Antibody Fv variants against a Propionibacteriales antibiotic biosynthesis monooxygenase

Target sequence: MEQPVHLWHVIVTVGGETQCSSKLHDALRALQAERPFIHSVRYDEGRAELQYWEEAEEMVDAASLALRLWNEHRDSAGLPAWKVVGLEVVEQETWQSRHVITPLSQANVTPRRF

Starting design: VH: EVQLVESGGGLVQPGGSLRLSCAASGFFSDRYYRHWVRQAPGKGLEWVARIRMIGGKTRYADSVKGRFTISADTSKNTAYLQMNSLRAEDTAVYYCSRMGPFPSPDSNVWGQGTLVTVSS VL: DIQMTQSPSSLSASVGDRVTITCRASQDIRDRLAWYQQKPGKAPKLLIYSFSNLYSGVPSRFSGSRSGTDFTLTISSLQPEDFATYYCQQKYSYPSTFGQGTKVEIK

The predicted pose of the binder on its target:
């Protein structure tokens, strides 16, 4: 039986104690190298925002993966002990209706400040 | 860089069983699906199965459903394809791939393939 | 299942020729189409994803386009290394399906 692929646009926001900007930038580059599916990273000294597409059968599966992402890479990428402070998980069709001129396929960019 | 290596192919009689392995090396992103795609000699590509490495959720092509089982061992960064009740039409080179239905810079890694021959 | 009908099944061309390969989906697959190149004895190599986006490292002579459920791969000026078999694949629904392939041969 044919089943459409479920895609979810994910935005995970983490935050915590102020960090050195250059050290944070290097850690976020390491995270993106370990998780190349992350197509956007924005940050300042106390927050980071990660955006990516996730394939999952249900929204809760995509959300569960999103909540684990930061801590899974904490030691390997040198990330600070920040916590998730925001989460958006939106089905592809709803995301497209909200972002009419934005293509689904987005080029990865290096971490950028807010 | 991620590399995939398939193993376990060989000659087997109809009705027999075989287990293929797909081992990944390099830094691993376990959020992607591991796929099996096969190609019969002189023929085109046929998608066979996929598994999400985390969580173990699976999908199968109708031609193999009930006979093939895909599984994962995340501690070894390896996916498996258990093939039972093999038939002559299962003869093919079996490729393992990391591919997503939606593009990602690292979602198109393929192994070299392993040959399975099902013959009397 | 979504059928992907690819044409032609083969073609002969010379270096420098413009080559066009088509793939028709049996139903709407949105943008979820990929093109692959395969040489004998090797795994397929991704050329284009989401019907028109060039994969990293792929030469700009490759391009893709779409009209409804008809998808086209174009090689603007064929090079010696482009003689291969080409496949389309829909990634819209499971089971994922491939076209039958197009063999591009030296004339």
């Amino acid at each position: 039986m044919e089943q459409p692929v479920h895609l979810w646009h994910v935005i995970v926001t983490v935050g915590g104690e102020t960090q050195c900007s250059s050290k944070l930038h290097d850690a976020l580059r390491a995270l993106q190298a370990e998780r190349p599916f992350i197509h956007s990273v924005r940050y300042d000294e106390g927050r980071a925002e990660l955006q990516y597409w996730e394939e999952a059968e249900e929204m809760v599966d995509a959300a569960s993966l999103a909540l684990r992402l930061w801590n899974e890479h904490r030691d390997s990428a040198g990330l600070p002990a920040w916590k998730v402070v925001g989460l958006e998980v939106v089905e592809q069709e709803t995301w497209q209706s909200r972002h009419v001129i934005t293509p689904l396929s987005q080029a990865n960019v290096t971490p950028r400040r807010f | 860089e991620v590399q995939l290596v398939e193993s376990g192919g060989g000659l087997v009689q109809p009705g027999g069983s075989l287990r293929l392995s797909c081992a990944a090396s390099g830094f691993f992103s376990d959020r992607y699906y591991r796929h099996w795609v096969r190609q019969a000699p002189g023929k085109g590509l046929e998608w066979v199965a996929r598994i999400r490495m985390i969580g173990g959720k699976t999908r199968y092509a109708d031609s193999v459903k009930g006979r093939f089982t895909i599984s994962a061992d995340t501690s070894k960064n390896t996916a498996y394809l258990q093939m039972n009740s093999l038939r002559a039409e299962d003869t093919a080179v079996y490729y393992c791939s990391r591919m997503g239905p939606f593009p990602s810079p690292d979602s198109n890694v393929w192994g070299q393939g392993t040959l399975v021959t099902v013959s009397s | 299942d979504i059928q992907m009908t690819q044409s032609p099944s083969s073609l002969s061309a010379s270096v420098g020729d413009r080559v066009t390969i088509t793939c028709r989906a049996s139903q709407d697959i949105r943008d979820r189409l990929a093109w692959y190149q395969q040489k004998p004895g090797k795994a397929p190599k991704l050329l284009i994803y989401s019907f028109s986006n060039l994969y990293s490292g792929v030469p700009s002579r490759f391009s893709g386009s779409r009209s409804g459920t008809d998808f086209t791969l174009t090689i603007s000026s064929l090079q010696p290394e482009d003689f291969a078999t080409y496949y389309c694949q829909q990634k819209y629904s499971y089971p994922s399906t491939f076209g039958q392939g197009t063999k591009v041969e030296i004339k």

The starting design sets its heavy chain (HC) loops against the target's Trp53–Glu55 strand and neighbouring loops and helices, while the light chain (LC) meets the N-terminal stretch. Numbering is sequential along each chain, and residues without HC or LC are the target's. All structures and outcomes are computed, not measured. Each variant is made from and compared with the best design so far, the template.

Problem 1. HC Ser29 hydrogen-bonds to Arg35, HC Pro105 and Asp106 rest on Pro36, and LC Arg32 meets Leu7. What follows from HC S29D, P105L and D106N with LC R32V? Solution. The modelled interaction gets weaker. HC Asp29 only grazes Arg35 and the other positions lose contact; these losses probably add up.

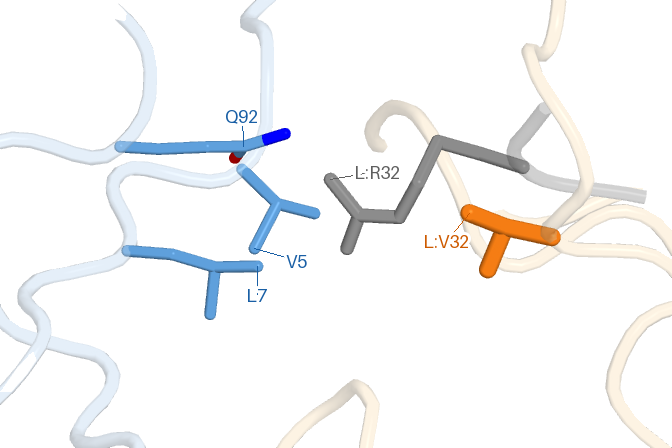
LC R32V near Val5, Leu7 and Gln92, with the old side chain gray, the new orange and target residues blue. The close-ups each come from a single predicted structure, whose polar contacts are dashed; the description keeps to bonds found in a majority of the models.

Problem 2. HC Arg31 pairs with Glu54 and Glu72, HC Tyr33 touches Glu55, HC Pro105 touches Pro36, and LC Pro95 grazes Met1. How do HC R31E, Y33I and P105L with LC P95V fare? Solution. They come out behind in the prediction. The pose shifts, and although HC Leu105 reaches Phe37, HC Glu31 holds nothing. The target's glutamates plausibly repel it.

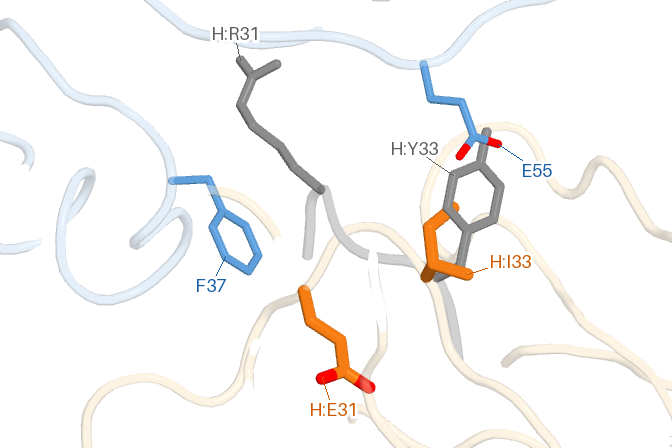
HC R31E and Y33I near Phe37 and Glu55, with the old binder overlaid on the new pose.

Problem 3. In CDR-L1, LC Arg30 forms a salt bridge with Glu93 and LC Arg32 lies against Leu7. What do LC R30L and R32K do? Solution. The pair is expected to hurt. LC Lys32 hydrogen-bonds to Gln92 instead, and LC Leu30 loses contact. Neither mutation can be blamed alone.

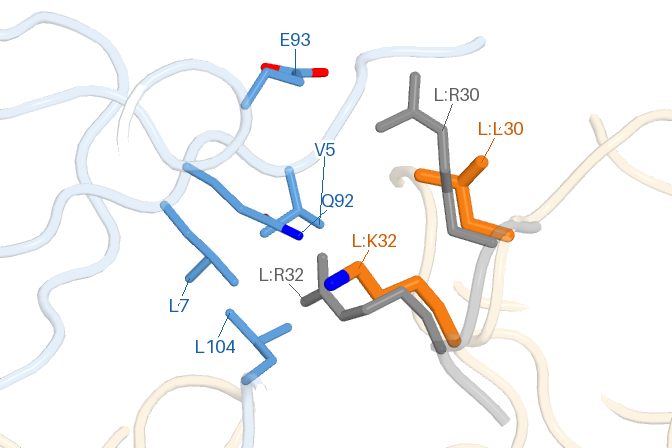
LC R32K and R30L near Leu7, Gln92 and Glu93.

Problem 4. HC Pro101 in CDR-H3 sits against Leu7 and Glu55. What happens with HC P101D? Solution. This variant is a poorer predicted binder. The aspartate only brushes these residues, and LC Tyr94 loses its hydrogen bonds. An acid probably suits neither the nonpolar leucine nor the like-charged glutamate.

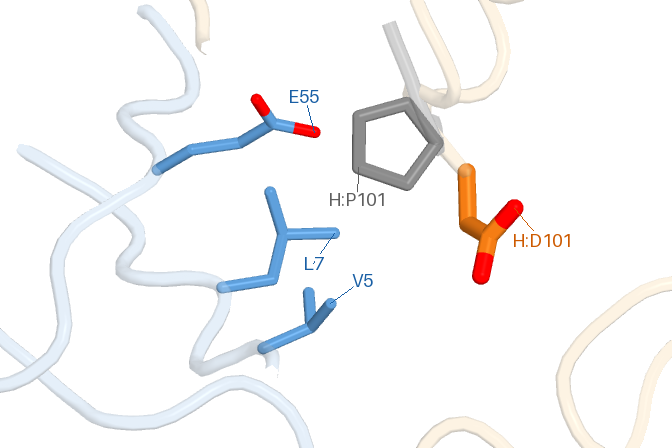
HC P101D near Val5, Leu7 and Glu55.

Problem 5. HC Phe102 in CDR-H3 contacts Leu7, Trp53, Leu104 and Ser105. How does HC F102W compare? Solution. It scores below the template. Tryptophan keeps the leucines but gives up Trp53 and Ser105, which HC Pro103 picks up. The larger ring may fit this patch less well.

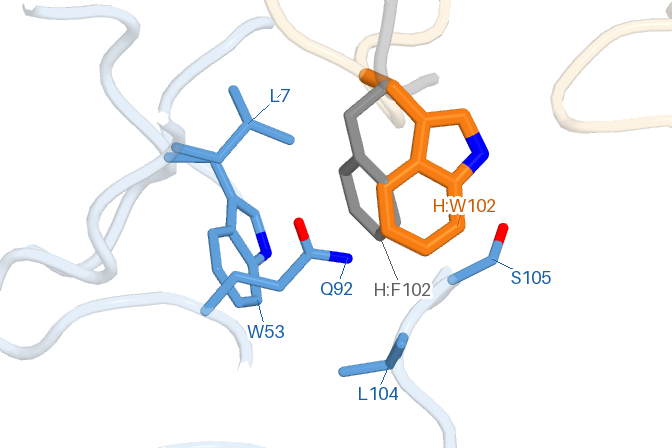
HC F102W near Leu7, Trp53, Leu104 and Ser105.

Problem 6. In CDR-H1, HC Phe27 leans on Glu34 and HC Asp30 grazes Arg35. What comes of HC F27Y and D30E? Solution. Predicted binding weakens. HC Tyr27 hardly reaches Glu34, and the longer HC Glu30 still only grazes Arg35, so some packing seems lost without compensation.

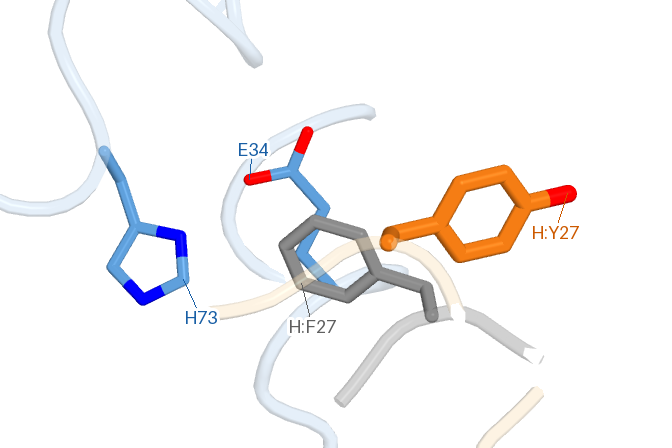
HC F27Y near Glu34 and His73.

Problem 7. HC Pro101 touches Leu7 and Glu55, while LC Tyr94 in CDR-L3 covers Val5 and hydrogen-bonds to Gln3 and Glu55. What about HC P101W with LC Y94K? Solution. The variant falls far behind in the prediction. HC Trp101 retains only Glu55. LC Lys94 touches Glu2 and Val5 without those hydrogen bonds, and LC Tyr92 loses its backbone bond to Val5. Disrupted backbone pairing may contribute, though the mutations are not separated.

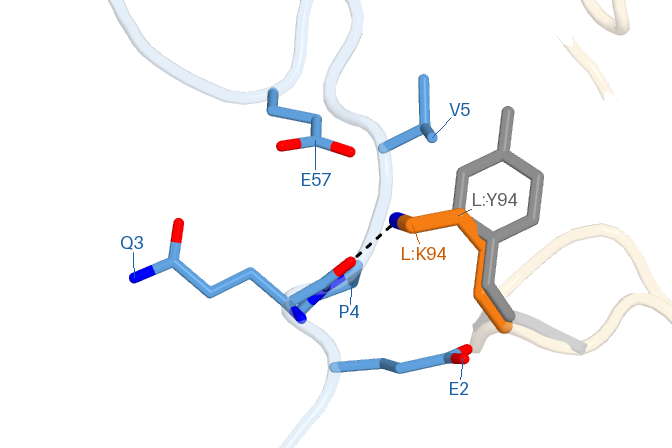
LC Y94K near Glu2, Gln3 and Val5, with the old binder overlaid on the new pose.

Problem 8. HC Gly55 in CDR-H2 has no lasting contact with the target. What does HC G55L do? Solution. The modelled interaction gets stronger, and this variant becomes the template. Leucine settles against Asp61 and Leu65 on a helix, while HC Lys57 adds a salt bridge to Glu58. A nonpolar side chain likely covers surface that glycine leaves bare.

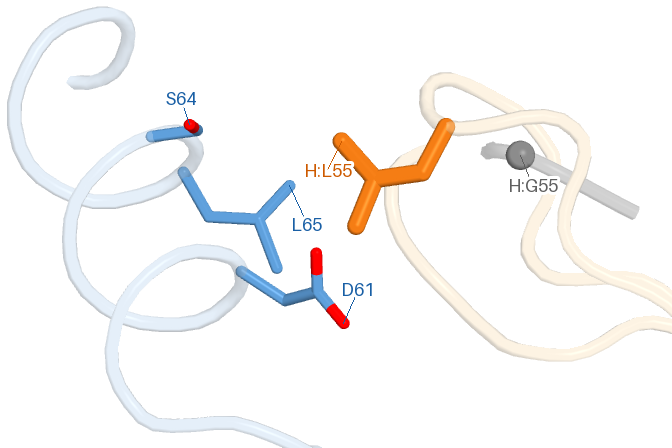
HC G55L near Asp61, Ser64 and Leu65.

Problem 9. HC Tyr33 in CDR-H1 lies against Glu55. How does HC Y33R fare? Solution. It is expected to hurt. Arginine forms a salt bridge with Glu55, but HC Pro101 loses Glu55, HC Phe102 loses Trp53, and HC Asp106 loses a salt bridge to Arg35. The new charge pair apparently fails to repay the disturbance to CDR-H3.

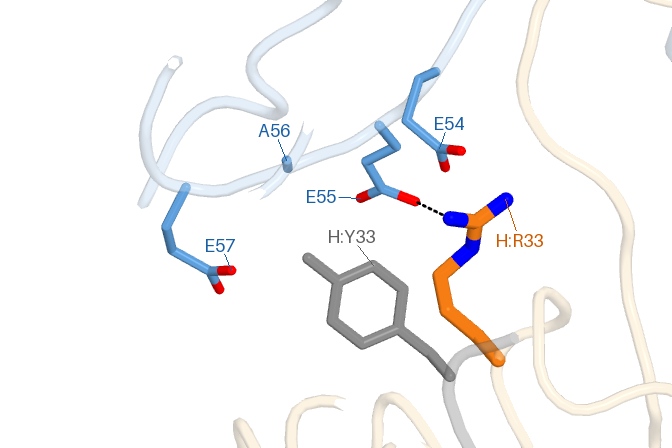
HC Y33R near Glu54, Glu55 and Glu57.

Problem 10. HC Ser104 in CDR-H3 touches Pro36, while LC Tyr94 covers Val5 and pairs with the Gln3 backbone. What follows from HC S104Y with LC Y94S? Solution. The result is a better predicted binder, and both mutations enter the template. HC Tyr104 spreads across Pro36, Phe37 and Gln106; LC Ser94 releases Val5 but keeps the backbone bond. Added aromatic packing is a plausible cause, though neither mutation is tested alone.

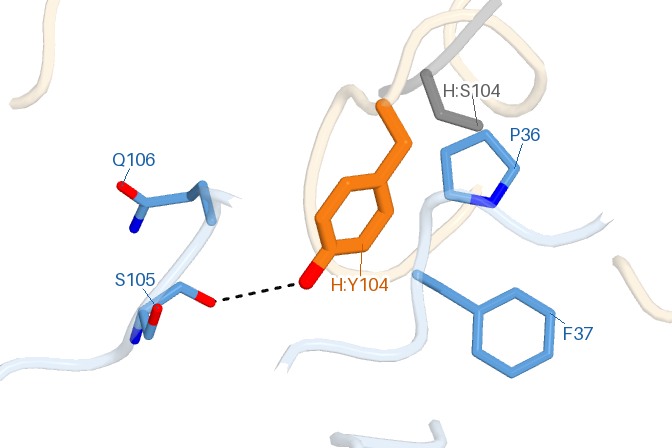
HC S104Y near Pro36, Phe37 and Gln106.

Problem 11. HC Arg52 in CDR-H2 pairs with Glu54 and bonds to the Glu55 backbone, while HC Met99 grazes Glu55. What do HC R52H and M99F do? Solution. They score below the template. The pose shifts and HC Phe99 finds no steady partner. HC His52 keeps the backbone bond and touches Leu65, but lacks the salt bridge, probably because histidine is shorter and mostly neutral.

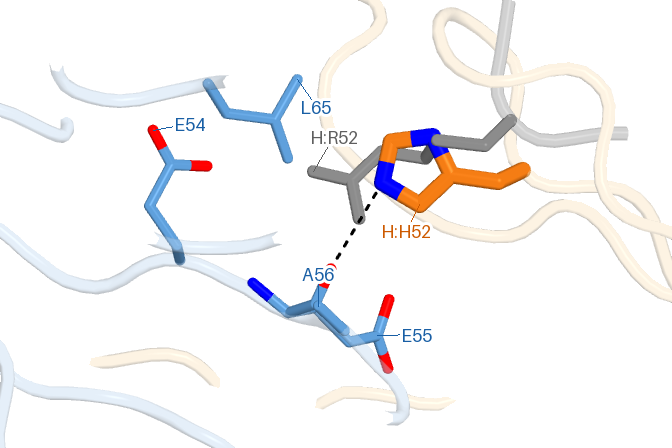
HC R52H near Glu54, Glu55 and Leu65.

Problem 12. HC Ser29 bonds to Arg35 through backbone, HC Pro103 has no steady partner, HC Pro105 touches Pro36, and LC Arg30 pairs with Glu91 and Glu93. How do HC S29M, P103I and P105S with LC R30K compare? Solution. They come out ahead in the prediction, and all join the template. HC Met29 keeps the backbone bond, while HC Ser105 and LC Lys30 lose contact. HC Ile103 meets Trp53, and HC Tyr104 gains a hydrogen bond to that residue's backbone. Replacing the prolines may let CDR-H3 settle closer, but individual credit is uncertain.

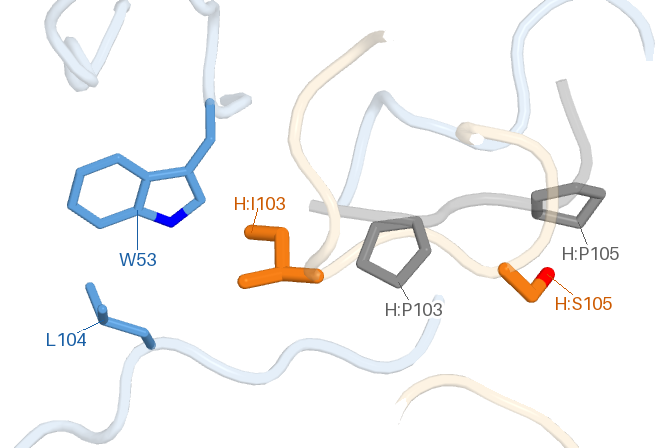
HC P103I and P105S near Trp53 and Leu104, with the old binder overlaid on the new pose.

Problem 13. HC Tyr33 now hydrogen-bonds to the Glu57 backbone and HC Tyr104 to those of Phe37 and Trp53, while LC Lys91 and Tyr92 graze Val5 and Pro4, respectively. What about HC Y33F and Y104F with LC K91Y and Y92W? Solution. The modelled interaction gets much weaker. Both phenylalanines keep some packing but lose those hydrogen bonds. LC Tyr91 makes no steady contact, while LC Trp92 reaches Pro4 and His6. The missing hydroxyls are likely, though unproven, causes.

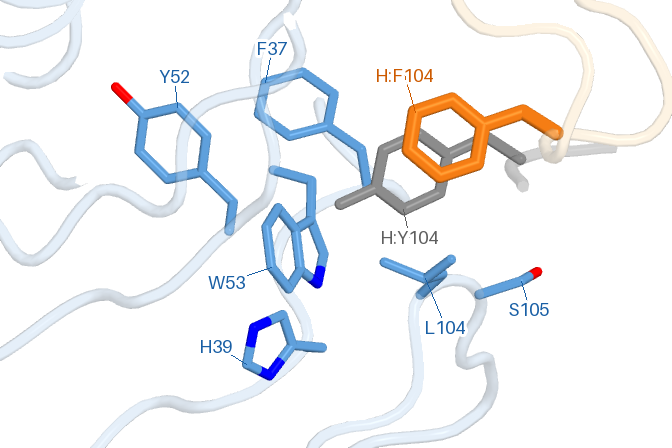
HC Y104F near Phe37, His39 and Trp53.

Problem 14. HC Arg31 in CDR-H1 lies against like-charged Arg35, Phe37, Leu65 and Leu69, bonds to the Leu65 backbone and pairs with Glu72. What does HC R31Q do? Solution. The variant is a poorer predicted binder. Glutamine retains only Phe37, and HC Met29 loses its bond to Arg35. Arginine's reach and charge seem to outweigh any repulsion.

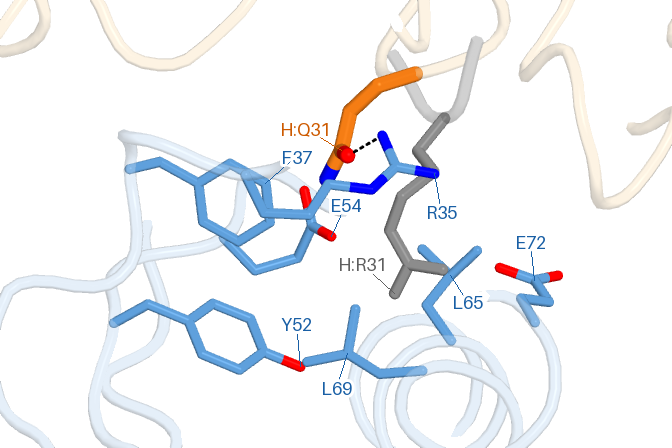
HC R31Q near Arg35, Phe37, Leu65, Leu69 and Glu72.

Variant 12 is the best overall, a far better predicted binder than the start, with a confidently modelled interface. It carries HC S29M, G55L, P103I, S104Y and P105S, and LC R30K and Y94S.

Final design: VH: EVQLVESGGGLVQPGGSLRLSCAASGFFMDRYYRHWVRQAPGKGLEWVARIRMILGKTRYADSVKGRFTISADTSKNTAYLQMNSLRAEDTAVYYCSRMGPFIYSDSNVWGQGTLVTVSS VL: DIQMTQSPSSLSASVGDRVTITCRASQDIKDRLAWYQQKPGKAPKLLIYSFSNLYSGVPSRFSGSRSGTDFTLTISSLQPEDFATYYCQQKYSSPSTFGQGTKVEIK

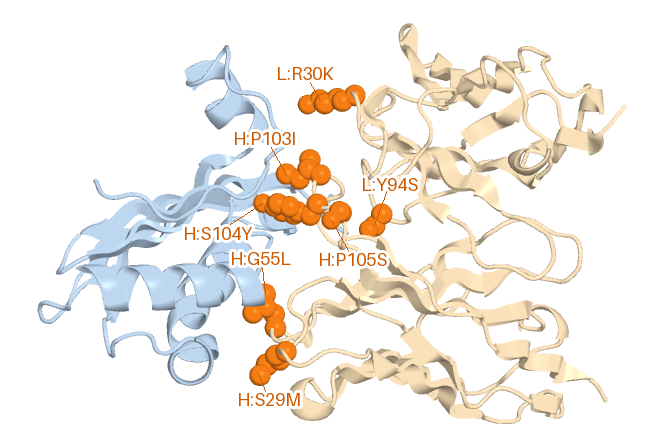
The final complex, with the target pale blue, the binder pale orange and side chains that differ from the start as orange spheres.

The predictions favor long, positive side chains facing the target's acids: HC Arg31 at Glu72, HC Arg52 at Glu54, and HC Arg50, Lys57 and Arg59 around Glu57, although these last three go untested. They favor nonpolar packing from HC Leu55 at Leu65 and HC Pro101 at Leu7. With less certainty, they favor HC Ile103 at Trp53 and tyrosines at HC 33 and 104, which both pack and hydrogen-bond to target backbone. Serine suffices at LC 94.

The predictions disfavor acids at HC 31 or 101, glutamine at HC 31, tryptophan at HC 102, and arginine at HC 33, where even a new salt bridge accompanies weaker modelled binding.